Student: The target is acyl-[acyl-carrier-protein]--UDP-N-acetylglucosamine O-acyltransferase from Rickettsia conorii, or possibly one domain of it. Its site is a largely helical surface mixing hydrophobic and charged residues.

Target sequence: MKKLFRSYDTALELEPNEPVIYFNKGNIYFNIEEYELAIKMYNKTIQLNPDDFKAYVNKGIVLGILKKYNLALKAFDAALKLNINDYKAHLNKGLTLEKSGKYDLSLESYNKALELEPNDFETQAQIQAILDMQKAK

Starting nanobody: QVQLQESGGGLVQAGGSLRLSCVASGRISSDYVMVWFRQAPGKERKFVAAIRRSSTVYAESVKGRFTISRDNAKNTVHLQMNSLKPEDTAVYYCHSSLYGGERDYWGKGTQVTVSS

Predicted starting complex, target first:
């Protein structure tokens, strides 16, 4: 990890405005659970390349982990505006909507993810859990 | 980091039963899906069953014979396999995917062999 960060920092001394370097540092920070630093890197990526829908998706995931649900949804919606068929954006939007208590909207997003990946039995289990909860009420 | 460890595999005659267990070393909320997959020799890994909270999904080939359950206090998921057939012979893997697939954890597998 430290060796990889030094390599990216050296690359940034040569190419300080390369968005891919910030995106890759953000992914490393996410993997080691440094969530605020990950968001900082994804924000820099977006500043340098506003069309990077994957940076919006990854930012939204981290915001959801931090329970900043409205900001997470805004990030996923920005990603979907750039790529409407992004499976991860639809899936994680559904997860975030569910955690926010917006179950009907969550099911809509999960179903869009399932349309893109029809054999996603994990998403089917997520849908089934919401349906079972609603039936028990 | 989460690590998954399967146990309970073995050799059993057709019509018999086995109970598989998957213990997680890290904390996994019941809001996350836990999945059993199996892989027969020379075949692709195939879905068996999934559980989230108390809700379950099964592959058609195992419905009515297999039951997935969860013991949250012990961080453990079970697969009760009844009426076993030779076609159930496979390595069984426990799987969990966190944050919409961004964290993907697999156990090392446990062999189940069903003799005719």
């Amino acid at each position: 990890m430290k060796k990889l960060f030094r390599s990216y920092d050296t690359a940034l001394e040569l190419e300080p405005n390369e968005p891919v370097i910030y995106f890759n540092k953000g992914n490393i920070y996410f993997n080691i659970e440094e969530y605020e630093l990950a968001i900082k890197m994804y924000n820099k990526t977006i500043q340098l390349n506003p069309d990077d829908f994957k940076a919006y998706v990854n930012k939204g995931i981290v915001l959801g982990i931090l329970k900043k649900y409205n900001l997470a949804l805004k990030a996923f919606d920005a990603a979907l505006k750039l790529n409407i068929n992004d499976y991860k954006a639809h899936l994680n939007k559904g997860l975030t909507l569910e955690k926010s208590g917006k179950y009907d909207l969550s099911l809509e997003s999960y179903n869009k993810a399932l349309e893109l990946e029809p054999n996603d039995f994990e998403t089917q289990a997520q849908i089934q859990a919401i349906l079972d909860m609603q039936k028990a009420k | 980091q989460v690590q998954l460890q399967e146990s309970g595999g073995g050799l059993v005659q057709a019509g018999g039963s086995l109970r598989l267990s998957c213990v997680a070393s890290g904390r996994i909320s019941s809001d996350y899906v836990m999945v059993w997959f199996r892989q027969a020799p020379g075949k692709e890994r195939k879905f068996v069953a999934a559980i989230r909270r108390s809700s379950t999904v099964y592959a058609e080939s195992v419905k009515g014979r297999f039951t997935i359950s969860r013991d949250n206090a012990k961080n453990t998921v079970h697969l009760q396999m009844n009426s076993l057939k030779p076609e159930d012979t496979a390595v069984y893997y426990c799987h969990s995917s966190l944050y919409g697939g961004e964290r993907d954890y697999w156990g090392k597998g446990t062999q189940v062999t069903v003799s005719s």

How do they meet?

Tutor: Every structure and binding effect here is computed, not measured. Numbering runs sequentially along each chain, without an antibody scheme. The binder's CDR2 lies by target Glu98 and Ala129, its framework Phe47 rests on target Phe121, and its CDR3 reaches target Phe30 and Ile65. Each candidate modifies the incumbent, the best design so far, and is compared with it.

Student: Binder Val33 in CDR1 touches target Glu122, Ala125 and Gln126. What does Val33 to Ile do?

Tutor: It is predicted to be deleterious. No reliable pose emerges, so crowding by the extra methyl group is only a guess.

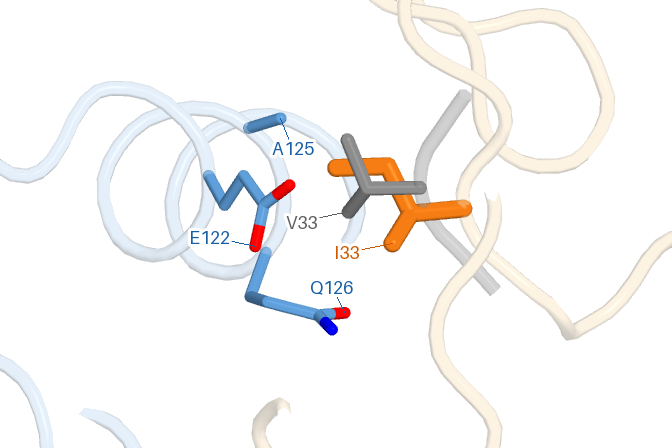
Binder Val33 to Ile near target Glu122, Ala125 and Gln126, with the old side chain gray, the new one orange and target residues blue. Dashes in these pictures mark polar contacts in a single prediction; only those that persist from model to model count as bonds in the text.

Student: In CDR3, Tyr99 touches target Ile65. Binder Glu102 meets target Phe30 and Ile61 and salt-bridges Lys88, while binder Arg103 contacts target Asn31 and the Phe30 backbone. What about Tyr99 to Trp, Glu102 to Arg and Arg103 to Phe?

Tutor: The predicted effect is positive, and all three enter the incumbent. Trp99 spreads across target Ile61, Gly64, Ile65, Asn92, Leu95 and Lys99. Arg102 lies against target Phe30, Phe103 meets target Ile65, and binder Asp31 gains a salt bridge to target Lys99. Greater hydrophobic burial probably helps, though no substitution can take sole credit.

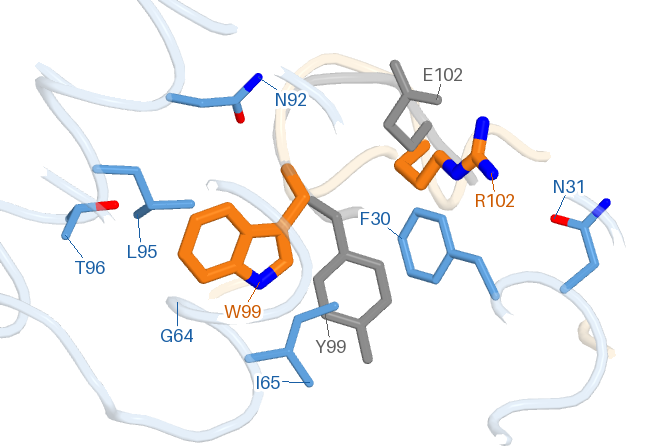
Binder Tyr99 to Trp and Glu102 to Arg, with target Phe30, Ile65 and Leu95.

Student: The backbone of binder Gly100 hydrogen-bonds to target Asn92. Suppose Gly100 to Asp comes with Arg102 to Lys and Phe103 to Thr, replacing the side chains on target Phe30 and Ile65?

Tutor: That is computed to be strongly unfavorable, and the binder's placement becomes uncertain. Losing glycine's flexibility or the aromatic ring could contribute.

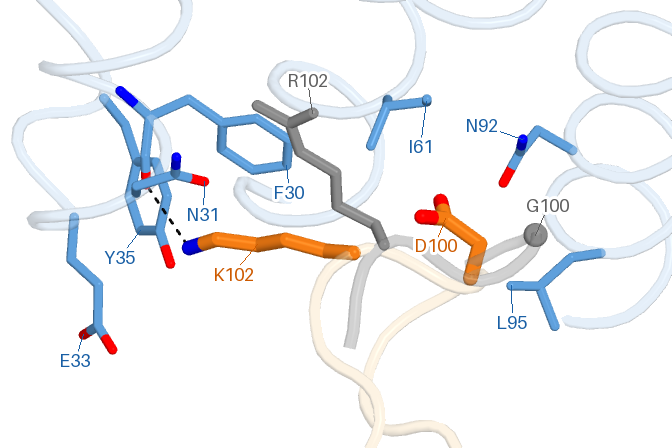
Binder Arg102 to Lys and Gly100 to Asp, with target Phe30, Ile61 and Asn92.

Student: Binder Ser97 hydrogen-bonds to target Glu122. How does Ser97 to Gly fare?

Tutor: It is predicted to diminish binding. Glycine only grazes Glu122, and a new hydrogen bond from binder Arg102 to target Asn27 apparently fails to make up for the missing hydroxyl.

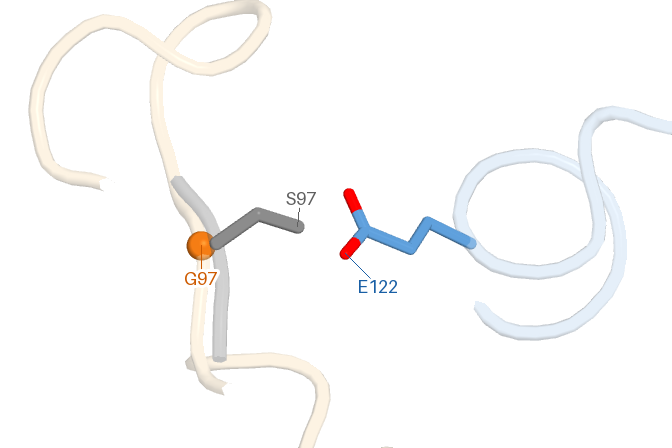
Binder Ser97 to Gly beside target Glu122.

Student: In CDR2, Arg53 salt-bridges target Glu98, while Ser55 touches target Gln128 and Ala129 and hydrogen-bonds to Asp132. What of Arg53 to Asn and Ser55 to Ile, plus Trp99 to Tyr on the patch around target Ile65?

Tutor: The predicted effect is strongly negative. Asn53 has no lasting contact, Ile55 keeps only target Ala129, and Tyr99 covers target Ile61, Ile65 and Leu95. Giving up the polar links to the target's carboxylates is a plausible cost.

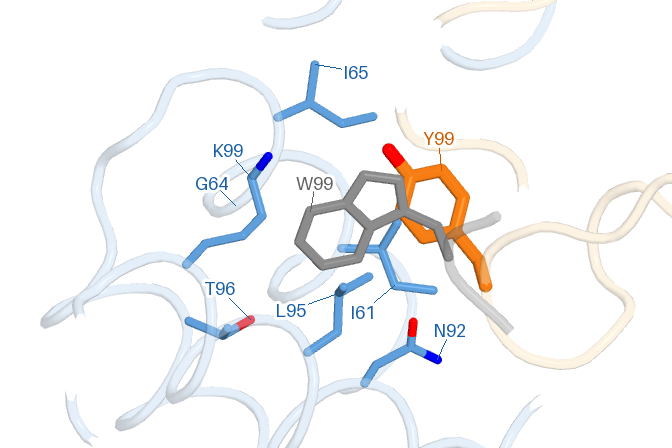
Binder Trp99 to Tyr among target Ile61, Ile65 and Leu95.

Student: Binder Ala50 and Leu98 just brush target Ala125 and Leu95, respectively. What happens with Ala50 to Pro, Leu98 to Ile and, beside target Phe30, Arg102 to Lys?

Tutor: This candidate is predicted to be highly deleterious. Pro50 meets target Phe121 and Ala125, and Lys102 meets target Phe30 and Ile61, but Ile98 has no steady partner and binder Val57 leaves target Ala125. Proline or the branched isoleucine may distort the backbone.

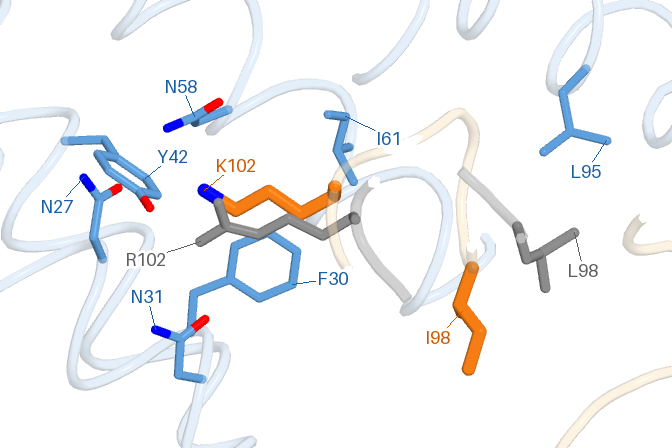
Binder Arg102 to Lys and Leu98 to Ile, with target Phe30, Ile61 and Leu95.

Student: Binder Gly101 makes no consistent contact. And Gly101 to Ser?

Tutor: It is predicted to diminish binding sharply. Serine hardly reaches target Lys88, while binder Trp99 loses target Ile61, Gly64 and Asn92. Glycine probably permits a loop shape that seats the nearby ring.

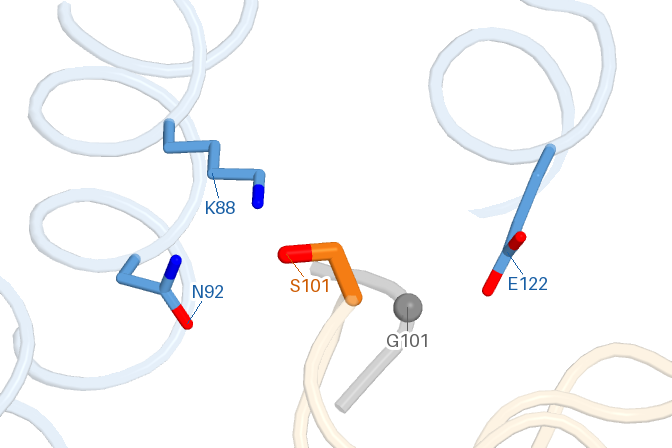
Binder Gly101 to Ser near target Lys88, Asn92 and Glu122.

Student: Binder Arg52 salt-bridges target Glu98 and touches Gln126. What if Arg52 to Asn joins Val33 to Phe, by target Glu122 and Gln126, and Arg102 to Lys, by target Phe30?

Tutor: The set is computed to be very unfavorable, with no dependable pose. A bulky ring at 33 or a shortened side chain at 52 might be responsible.

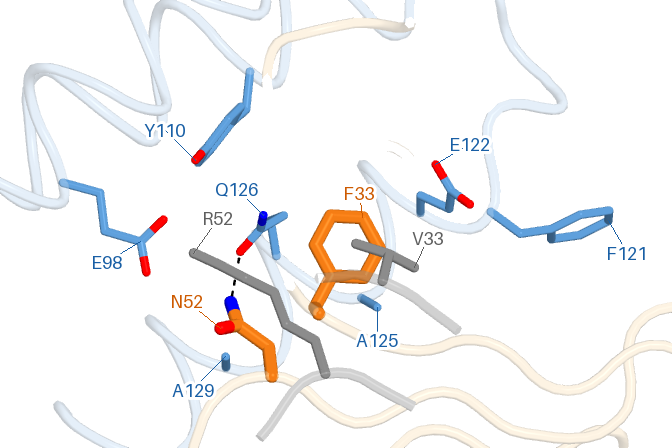
Binder Arg52 to Asn and Val33 to Phe, with target Glu98, Glu122 and Gln126.

Student: Binder Phe103 rests on target Ile65. What does Phe103 to Trp give?

Tutor: The predicted effect is negative. Trp103 finds no stable contact, and binder Trp99 loses target Asn92, suggesting that the larger ring fits poorly.

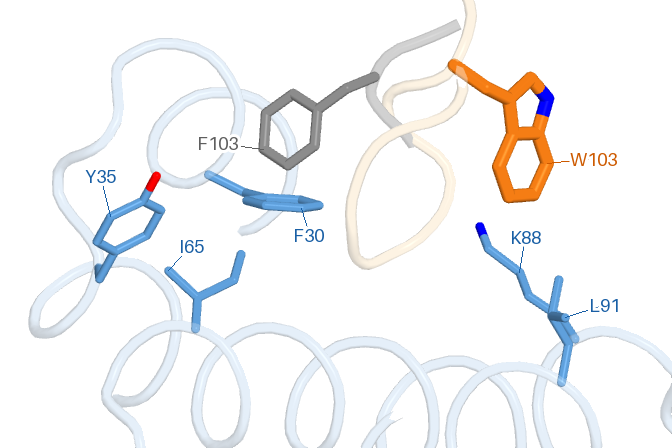
Binder Phe103 to Trp near target Phe30, Tyr35 and Ile65.

Student: How about Arg52 to Thr, by target Glu98 and Gln126, with Arg102 to His, by target Phe30?

Tutor: The pair is predicted to be strongly deleterious. The binder cannot be placed with confidence. Threonine is probably too short to reach Glu98, but histidine may contribute too.

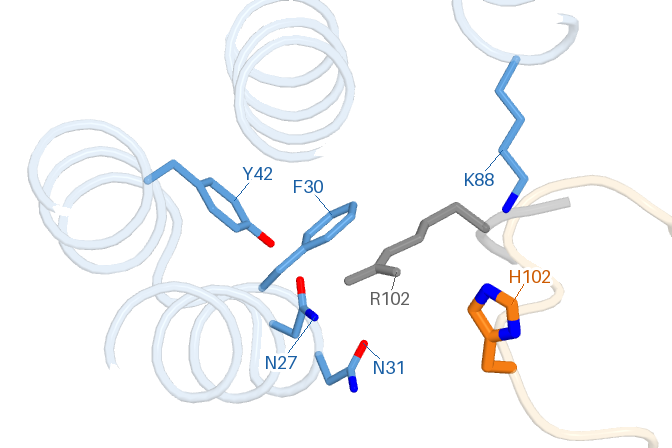
Binder Arg102 to His, with the variant overlaid on the earlier design's pose, near target Phe30 and Asn31.

Student: Binder Ser55 and Gly100 hydrogen-bond to target Asp132 and Asn92, respectively. What follows from Ser55 to Asn and Gly100 to Asn?

Tutor: A large negative effect is predicted. Without a trustworthy pose, it is only an inference that one or both positions need a small residue.

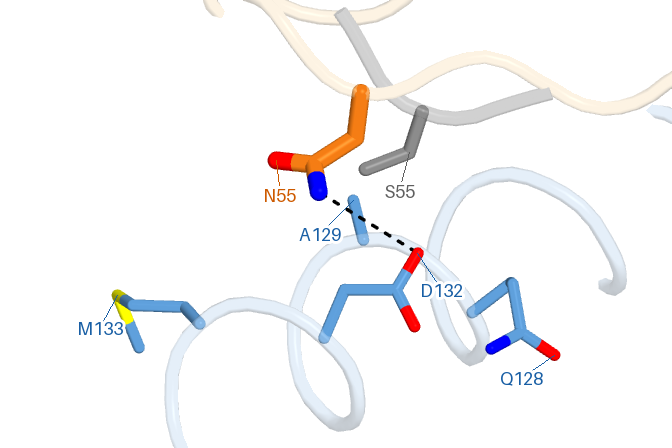
Binder Ser55 to Asn beside target Gln128, Ala129 and Asp132.

Student: And Ser55 to Asn, by target Asp132, with Gly101 to Gln, where there is no regular contact, and Arg102 to Tyr, by target Phe30?

Tutor: That is computed to be highly unfavorable, again with an unresolved pose. Replacing Gly101 may disturb the loop, as serine seems to, though this combination cannot establish it.

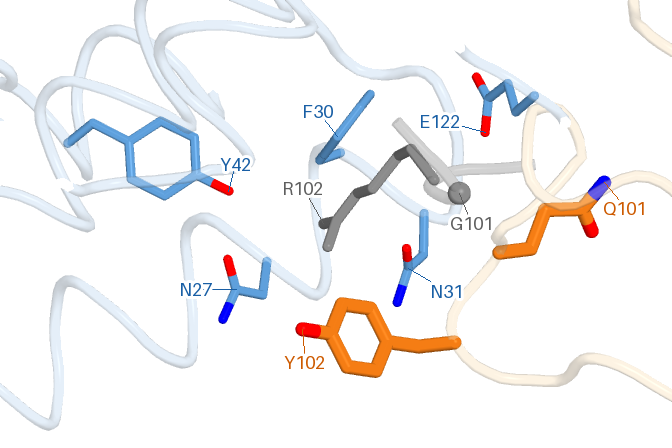
Binder Arg102 to Tyr and Gly101 to Gln, with the variant overlaid on the earlier design's pose, near target Phe30 and Glu122.

Student: Binder Tyr32 has no steady partner, and Trp99 covers the patch around target Ile65. What about Tyr32 to Asn with Trp99 to Phe?

Tutor: The pair is predicted to be beneficial and joins the incumbent. Asn32 remains unengaged, and Phe99 touches just target Ile61 and Ile65. Binder Arg27 gains a salt bridge to target Glu33, and binder Phe103 moves to target Phe30. However, binder Gly100 loses its hydrogen bond and binder Asp31 nears the like charge of target Glu98, so the contacts do not clearly explain the gain.

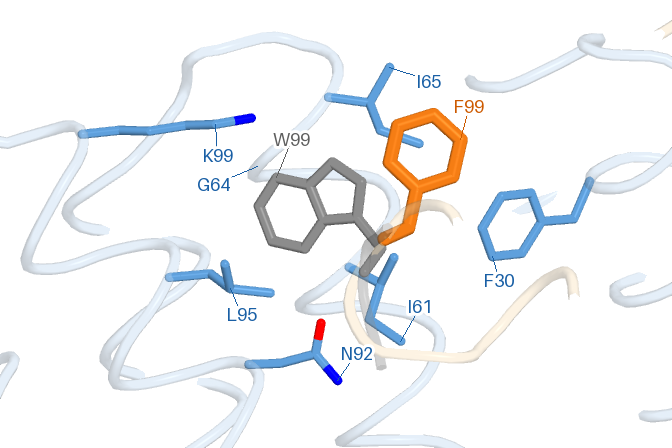
Binder Trp99 to Phe among target Ile61, Ile65 and Leu95.

Student: Binder Val57 touches target Gln124 and Ala125, and Ser97 hydrogen-bonds to target Glu122. Binder Arg102 now bonds to target Asn31 while lying on Phe30. What of Val57 to Tyr, Ser97 to Lys and Arg102 to Met?

Tutor: They are predicted to diminish binding. Tyr57 hydrogen-bonds to target Gln124, while Lys97 and Met102 merely lean on target Glu122 and Phe30. The lost hydrogen bonds may outweigh the new one.

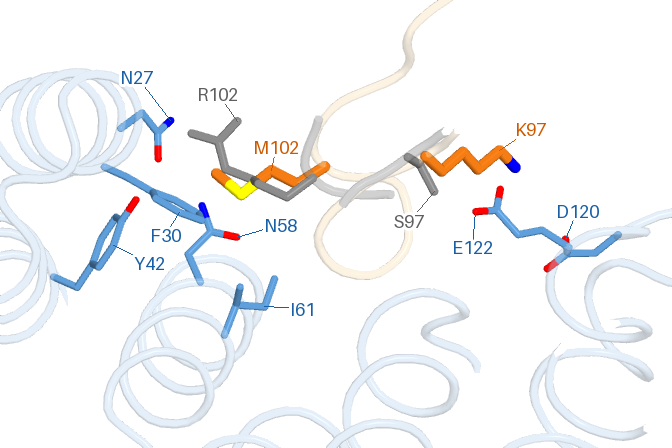
Binder Arg102 to Met and Ser97 to Lys, with target Phe30 and Glu122.

Student: What about Arg102 to Tyr alone, at that contact with target Phe30 and Asn31?

Tutor: It is computed to be unfavorable. The binder shifts, bringing tyrosine against target Phe53, Lys54, Val57, Asp86 and Lys88. Binder Arg27 loses its bridge to target Glu33, so the new packing seems to come at the expense of existing contacts.

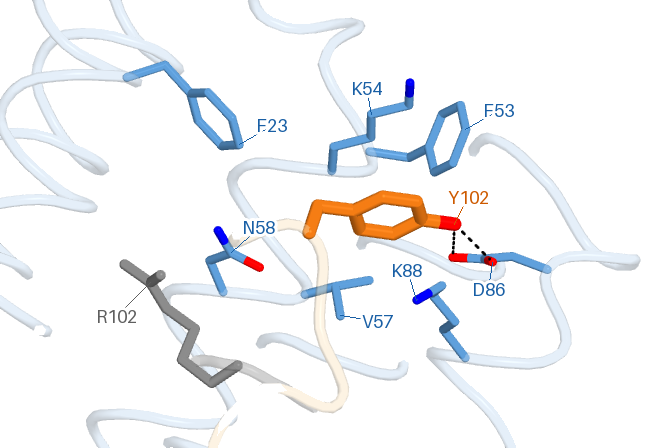
Binder Arg102 to Tyr, with the old binder overlaid on the new pose, near target Phe53, Asp86 and Lys88.

Student: Binder Arg52 now salt-bridges target Glu98, touches Ala125, Gln126 and Ala129, and bonds to the Gln126 backbone. How does Arg52 to Tyr fare?

Tutor: It is predicted to boost binding greatly and enters the incumbent. Tyrosine keeps those neighbors, and both lies against and hydrogen-bonds to target Glu98. Binder Asp31 no longer sits near that carboxylate, and the backbone of binder Phe99 bonds to target Asn92, although binder Ser97 trades its hydrogen bond for packing. The ring likely suits the flat surface left by the alanines, while its hydroxyl preserves a polar link.

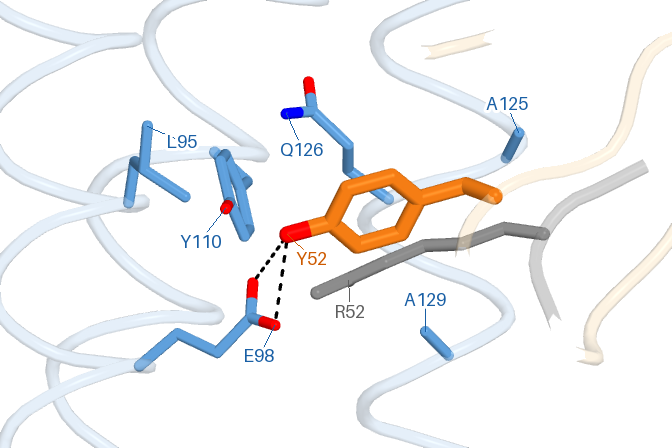
Binder Arg52 to Tyr with target Glu98, Ala125, Gln126 and Ala129.

Student: Binder Gly101 now skims target Lys88. What does Gly101 to Tyr do?

Tutor: The predicted effect is strongly negative. The pose moves as tyrosine settles by target Phe53, Asp86 and Lys88. Binder Phe99 loses target Ile61 and Leu95, and binder Arg102 loses target Phe30. Reaching this neighboring patch apparently unseats CDR3.

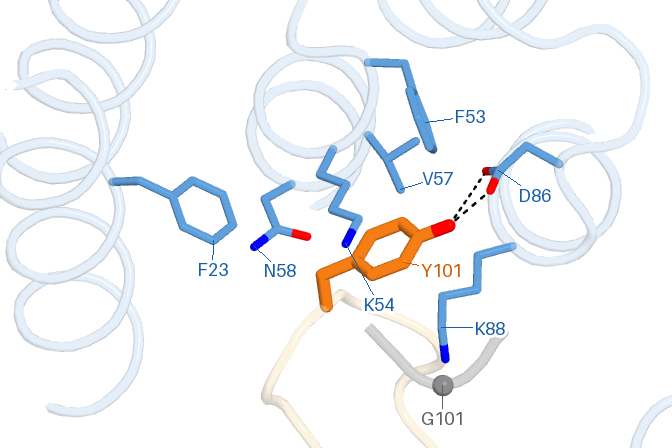
Binder Gly101 to Tyr, with the old binder overlaid on the new pose, near target Phe53, Asp86 and Lys88.

Student: Which design comes out best overall?

Tutor: The one carrying Tyr32 to Asn, Arg52 to Tyr, Tyr99 to Phe, Glu102 to Arg and Arg103 to Phe. It is computed to be far more favorable than the start, with a confidently modelled interface.

Final sequence: QVQLQESGGGLVQAGGSLRLSCVASGRISSDNVMVWFRQAPGKERKFVAAIYRSSTVYAESVKGRFTISRDNAKNTVHLQMNSLKPEDTAVYYCHSSLFGGRFDYWGKGTQVTVSS

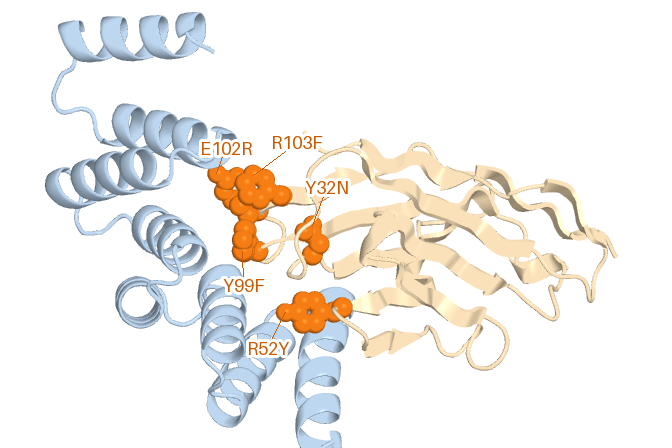
The whole final complex, with the target pale blue, the binder pale orange and side chains that differ from the start as orange spheres.

Student: So what does this target want from a binder?

Tutor: The predictions favor aromatic packing bordered by polar links. The clearest case is binder Tyr52, lying over target Ala125 and Ala129 while hydrogen-bonding to Glu98. In CDR3, they favor a ring at 99 on target Ile61, Ile65 and Leu95, with binder Arg102 and Phe103 against target Phe30, although those gains come from combined substitutions.

Around these, the favored design pairs binder Arg27, Asp31 and Arg53 with target Glu33, Lys99 and Glu98, respectively. It also keeps binder Phe47 on target Phe121, the compact Val33 and Ser97 beside target Glu122, and Ser55 bonded to target Asp132.

The predictions argue against replacing binder Gly101, however little it touches, against enlarging binder Val33 or Phe103, and against tyrosines at 101 or 102 that draw the loop toward target Phe53. Shortening position 52 or replacing binder Gly100 also looks unfavorable, though that evidence comes only from combinations.